Client: The target is an unannotated protein from unclassified Lentimonas, possibly a single domain of it: MCFSASADEHGHEHEDTPLAEEMSAMGKPFKMLSRTFKKTPDPAKNAEYVAWAETFLKHTKLSAQYTPALVEKLEPAEQKKMEAAYQVAIKESVKTAEQLVVALKAEDYATAKKLLADLNSQKKKGHGKFQEDED

The starting binder is a nanobody, numbered sequentially along its chain: QVQLVETGGGSVQAGDSLTLSCAASERIDDLISVGWYRQVPGKEREPVAALRISSGSTNYADSVEGRFTISRDNAKNTMYLRMSSLKPEDTAVYYCAAKADGWMLPGLRYWGQGTQVTVSS

Backbone model:
Amino acid sequence: MCFSASADEHGHEHEDTPLAEEMSAMGKPFKMLSRTFKKTPDPAKNAEYVAWAETFLKHTKLSAQYTPALVEKLEPAEQKKMEAAYQVAIKESVKTAEQLVVALKAEDYATAKKLLADLNSQKKKGHGKFQEDED
Amino acid sequence: QVQLVETGGGSVQAGDSLTLSCAASERIDDLISVGWYRQVPGKEREPVAALRISSGSTNYADSVEGRFTISRDNAKNTMYLRMSSLKPEDTAVYYCAAKADGWMLPGLRYWGQGTQVTVSS
């Protein structure tokens, strides 16, 4: 059998990492915003949109304090390169998320939609570069 | 936070079939993977079946392949483990598990409370 189950091939459970907690906390508000902005957003619900973006921004900033678990499995020279690449990527997402909060507070939905597309591109790049092996 | 609730456990005879259900508090499409594990008292929890959401790819433990099927119903936010040709050695507590889709990295892994399956000779 070949599938990942909690990161220990002997079947032992590992505690989730603080970074995984932050990633879960980012994922949900991003999905809510993305689904909303595939349609015409309702300005009467703008407070919800701002709250989701502020939650996303909060946890994106917190994610910058951690190192992906994948990095610890690399050789020392590769560790430094991968950690630096992660920091560049997550800090770019912080900047984009800051702009998104500003755009939503201004009810500038054209800009918000473009920024959400940028965030989606950043998510996909990071997934391809930093994700641990999943079956 | 993803909450998972298993149902459908019980006592059956060898050769019988049983279907376990796992209701999720979030959309199954928002997960990276879902799966089933089982545990016999005094032993470590072992993987039984897994389903990768993006691809639909499934994997099974050798001991259950051909007899167990993992599936899902997105409308009901529920996944299933259909167990057929049950054997006494399938007796265990069965746990539903899911790994959340985070951001550029996976999120937390979540577990249900477990449901007992007992297979008598």

Consultant: All structures and binding effects here are computed predictions, not experimental findings.

Client: What does the first step, W103F in the binder's CDR3, do?

Consultant: It raises predicted affinity and becomes the baseline. Like tryptophan, phenylalanine nestles among the target's helical residues M26, F30, F56, L119 and K123, but it trades M23 for S93. The pose shifts, and binder M104 reaches target I90. The smaller ring may fit this mostly hydrophobic pocket more comfortably.

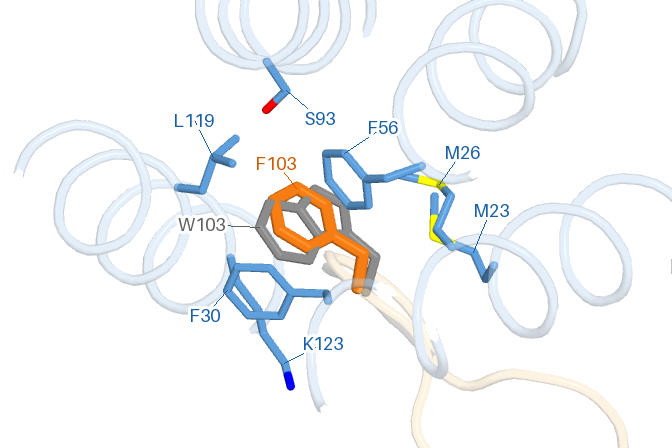
W103F, with the old side chain gray, the new one orange and target residues, including M26, F30 and F56, blue. Here and below, any dashes link polar atoms that lie close in one sampled model; the text counts only contacts that most of the models share.

Client: And M104N, next door?

Consultant: That underperforms in silico, so methionine stays. It lies against target A89, I90, G126 and F130, with a backbone hydrogen bond to H127, whereas asparagine keeps only G126. A short, polar amide probably cannot cover this greasy surface.

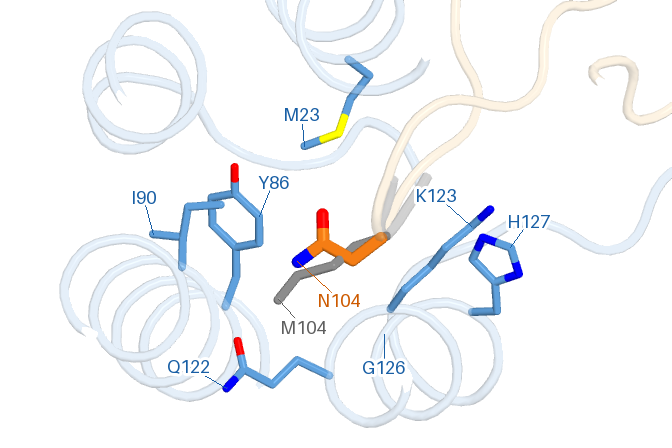
M104N beside target I90, G126 and H127.

Client: What about N59D in CDR2?

Consultant: Predicted affinity is about the same, and the baseline stands. Asparagine only grazes target D135, and aspartate finds no lasting partner, which suggests a peripheral position.

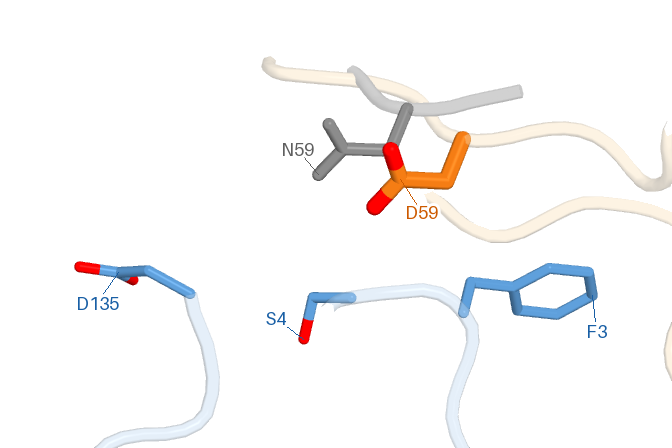
N59D with target F3, S4 and D135.

Client: Suppose L105V and Y110D come together in CDR3?

Consultant: The pair has lower predicted affinity and is dropped. Valine retains target L19, M23 and F130 but lacks leucine's reach to P68 and Q131. Aspartate loses tyrosine's faint contact with target S24. Reduced packing is a plausible cause, though neither change is isolated.

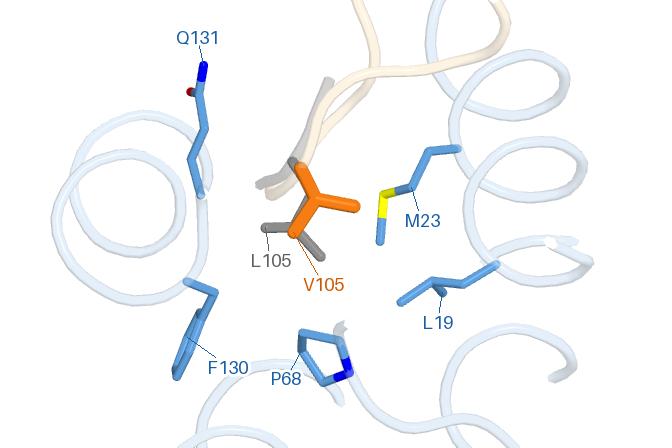
L105V among target L19, M23, P68 and F130.

Client: How do L108P and R109L fare, also in CDR3?

Consultant: They come out level with the baseline in silico and are not adopted. Proline still rests on target D16, A20 and E21 but loses the backbone hydrogen bond to S24, while binder position 109 keeps its backbone bond to target D16. In the shifted pose, binder R52 gains a salt bridge to target E134, and binder F103 a backbone bond to target M23, perhaps offsetting the loss.

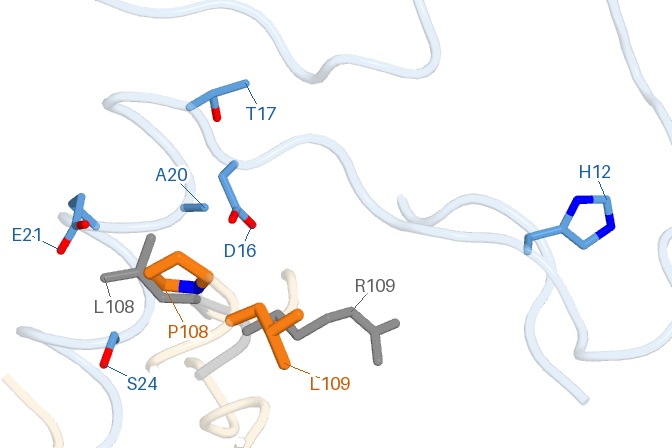
L108P and R109L near target D16, A20, E21 and S24.

Client: What happens with F103V?

Consultant: Predicted affinity is far lower, so phenylalanine remains. Its ring sits among target M26, F30, F56, S93, L119 and K123, while the valine variant cannot be placed reliably. Presumably a small, branched side chain leaves too much of the pocket empty.

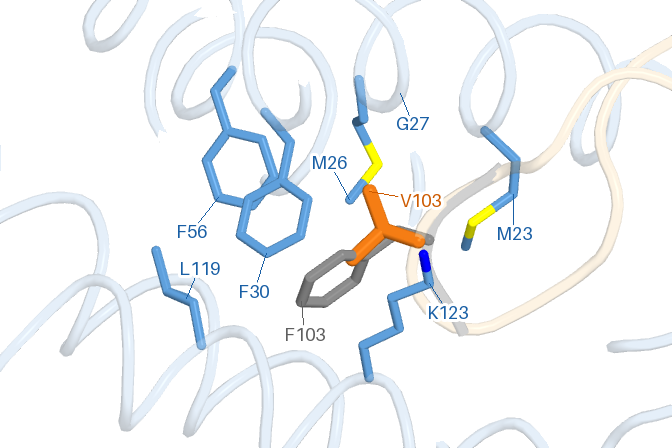
F103V with target M26, F30, F56 and L119.

Client: And K99R in CDR3?

Consultant: It outperforms the baseline in silico and is carried forward. Lysine has no stable target contact, and arginine just brushes target D16 as the pose shifts. Its broader charged group may suit that acidic loop, but so slight a contact does not really explain the gain.

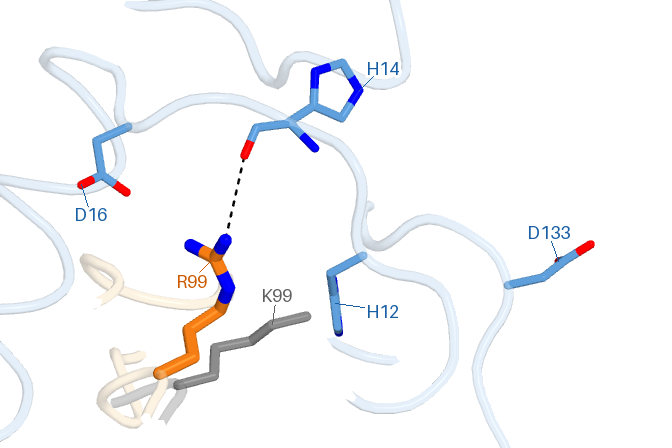
K99R near target H12, H14 and D16.

Client: What does G107R do in the same loop?

Consultant: It underperforms by a wide margin in silico and is discarded. Glycine skims target A20, M23 and S24, and with arginine no dependable pose emerges. There is probably no room for a long side chain against that helix.

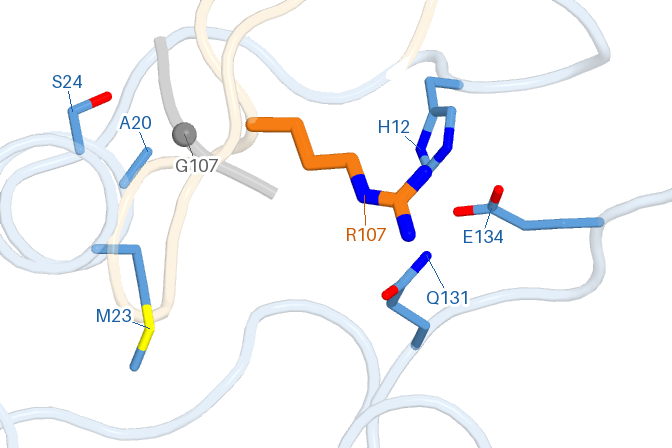
G107R laid onto the earlier design's pose, with target A20, M23 and S24.

Client: What about S33R in CDR1 together with R109L?

Consultant: Predicted affinity is higher, and both changes join the baseline. Where serine had no steady partner, arginine forms a salt bridge with target E13. The new leucine also leans on E13 and preserves the backbone bond to target D16. As the pose shifts, binder R99 pairs with E13 too, while binder P47 meets target H12 and binder L108 packs against target S24. Better charge matching is a likely contributor, but this step cannot divide the credit.

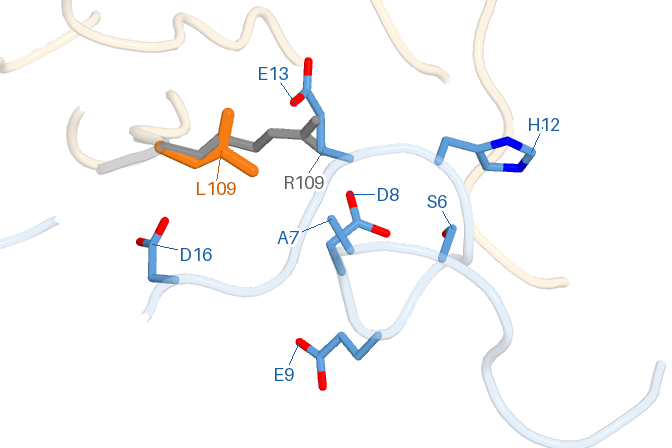
R109L with target H12, E13 and D16.

Client: How does L105W compare?

Consultant: It underperforms in silico, so leucine stays. Tryptophan keeps target L19, M23, P68 and F130, adds A5 and L70, and loses Q131. New hydrogen bonds appear elsewhere, but binder M104 loses its backbone bond to target H127, and binder R52 leaves target D135. The bulky ring may gain its contacts at a neighbor's expense.

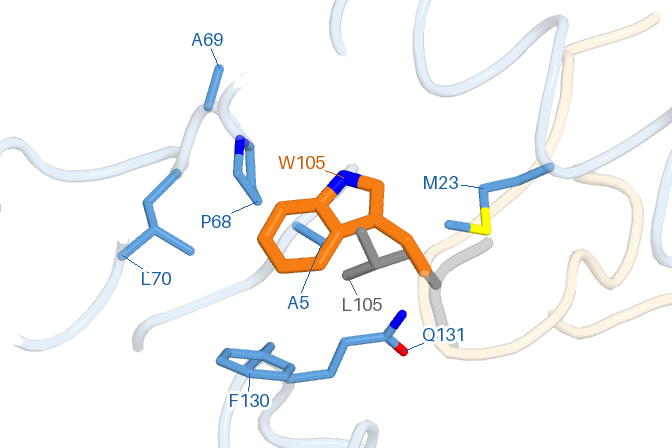
L105W among target A5, M23, P68, L70 and F130.

Client: And L109F?

Consultant: Predicted affinity hardly moves, and leucine is retained. Either side chain lies on target E13, with the same backbone bond to D16. Binder M104 gains some packing and binder P47 loses target H12, with no evident net benefit.

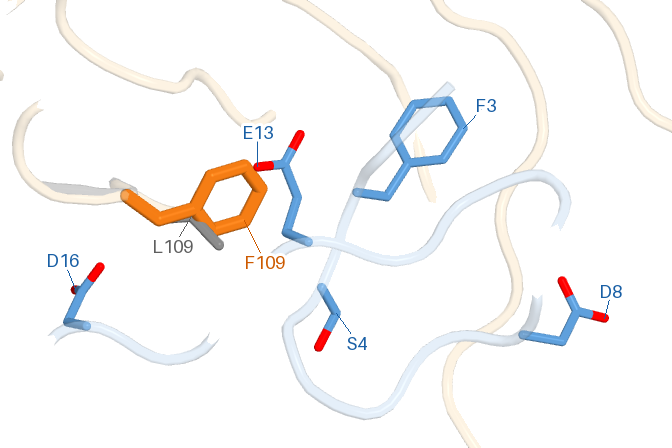
L109F beside target E13 and D16.

Client: What comes of G107A?

Consultant: Much lower predicted affinity, so the baseline holds. Glycine lightly touches target D16, A20, M23 and S24, whereas alanine presses on S24. The pose shifts, and despite a new salt bridge from binder R52 to target D135, the backbone bond to target H127 and the contact with H12 disappear. Even a methyl group seems enough to unseat the loop.

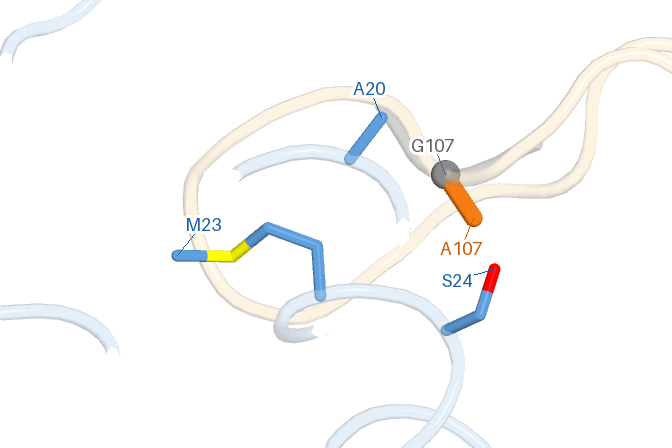
G107A with target A20, M23 and S24.

Client: And G107H?

Consultant: This underperforms heavily in silico and is set aside. Histidine ends up away from glycine's helical neighbors, just grazing target E132. In the altered pose, binder D30 and R33 lose their salt bridges to target R35 and E13, respectively. The position appears to need glycine's small size, or perhaps its backbone flexibility.

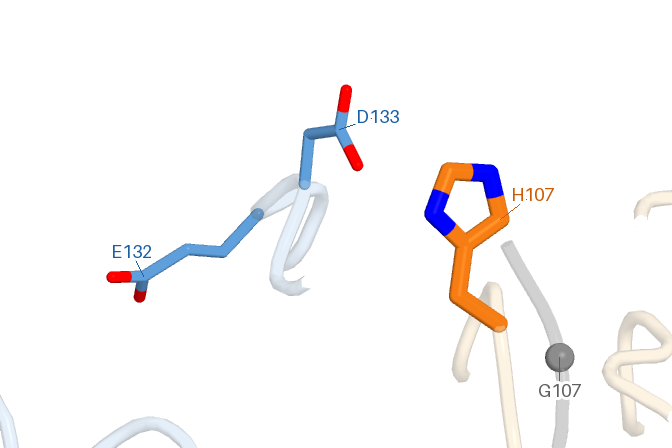
G107H near target E132 and D133, with the old binder laid onto the new pose.

Client: Where does L105M land?

Consultant: About even with the baseline in silico, so it is not kept. Methionine covers target L19, M23, P68 and F130 as leucine does, exchanging Q131 for Y86. A flexible hydrophobic side chain of similar size seems an adequate substitute.

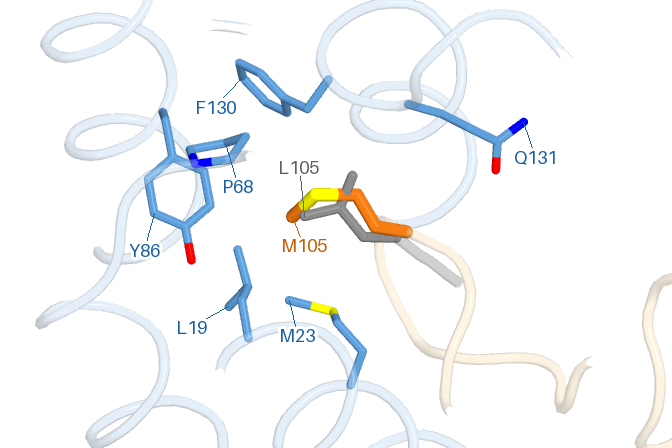
L105M among target L19, M23, P68, Y86 and F130.

Client: What about D30S in CDR1 combined with F103V?

Consultant: Predicted affinity is far lower, and neither is adopted. In the baseline, binder D30 lies against target K31 and forms a salt bridge with R35, while binder F103 fills the hydrophobic pocket. The variant has no trustworthy pose. F103V alone was very damaging earlier, so it may suffice here, leaving the effect of D30S unknown.

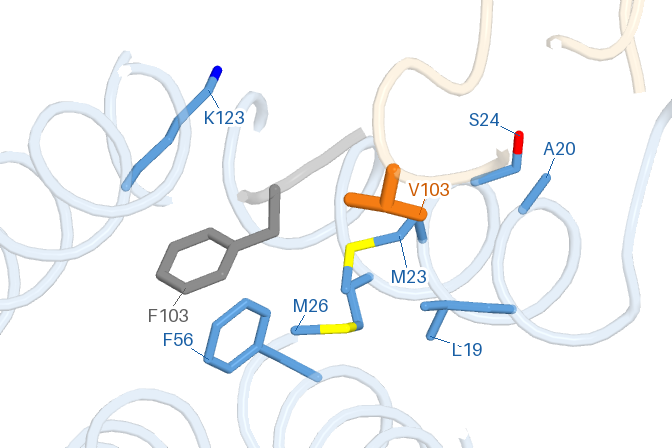
F103V laid onto the earlier design's pose, with target M23, M26, F56 and K123.

Client: And D29Y in CDR1 with F103V?

Consultant: That pair also underperforms badly in silico, leaving the baseline intact. Tyrosine loses aspartate's marginal contact with target K31. Valine does reach target M26, F30, F56 and K123 here, but misses L119, and binder L105 slips off target Q131. Touching the pocket's walls is probably no substitute for filling it, although D29Y may contribute.

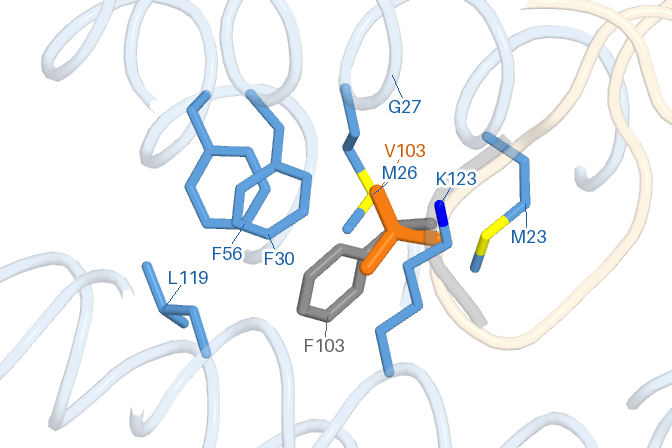
F103V among target M26, F30, F56, L119 and K123.

Client: What does L109I do?

Consultant: It leaves predicted affinity essentially unchanged, and leucine stays. Isoleucine preserves the packing on target E13 and the backbone bond to D16. That bond survives with every residue tried here, which may explain the position's tolerance.

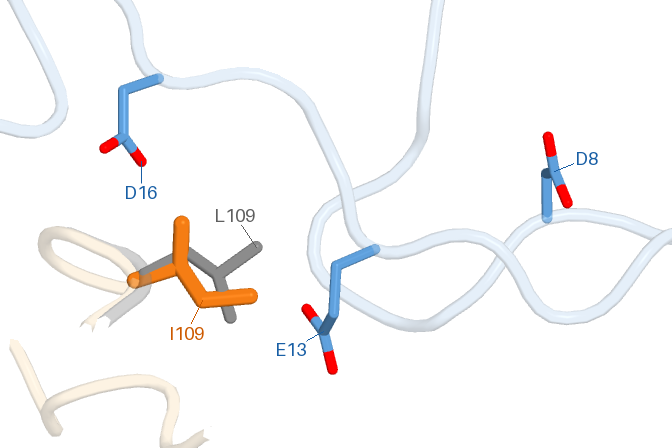
L109I near target D8, E13 and D16.

Client: Which design is best overall?

Consultant: The one carrying S33R, K99R, W103F and R109L. It far outperforms the start in silico, with a confidently predicted interface: QVQLVETGGGSVQAGDSLTLSCAASERIDDLIRVGWYRQVPGKEREPVAALRISSGSTNYADSVEGRFTISRDNAKNTMYLRMSSLKPEDTAVYYCAARADGFMLPGLLYWGQGTQVTVSS

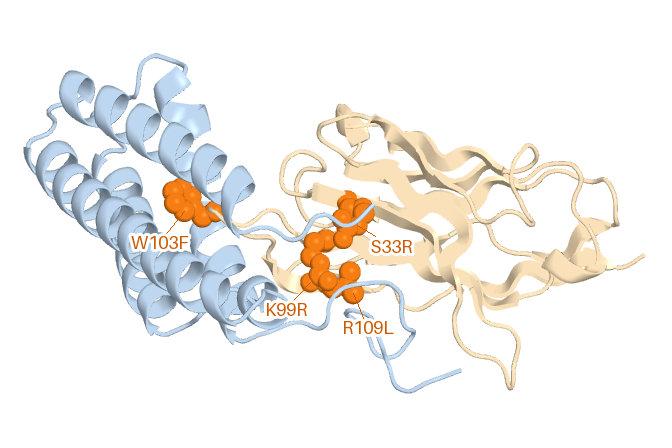
The final complex, with the target pale blue, the binder pale orange and the side chains of S33R, K99R, W103F and R109L as orange spheres.

Client: So what does this target want from a binder?

Consultant: The predictions favor a hydrophobic CDR3 fitted closely to the target's helices. That means phenylalanine at binder position 103 for the pocket around target F30 and F56, methionine at 104, leucine or methionine at 105, and glycine at 107. Binder position 109 bonds through its backbone and accepts several hydrophobic side chains.

Around that core, they favor complementary charges. In the best design, binder R33 and R99 pair with target E13, and R99 also reaches target D16. Binder D30 pairs with target R35, and binder D101 with target K31 and K123, though no step isolates either aspartate.

They argue against valine at binder position 103, where tryptophan is also second to phenylalanine, and against a short polar residue at 104, a bulky ring at 105 or an added side chain at 107. Fit appears to matter more than extra contacts.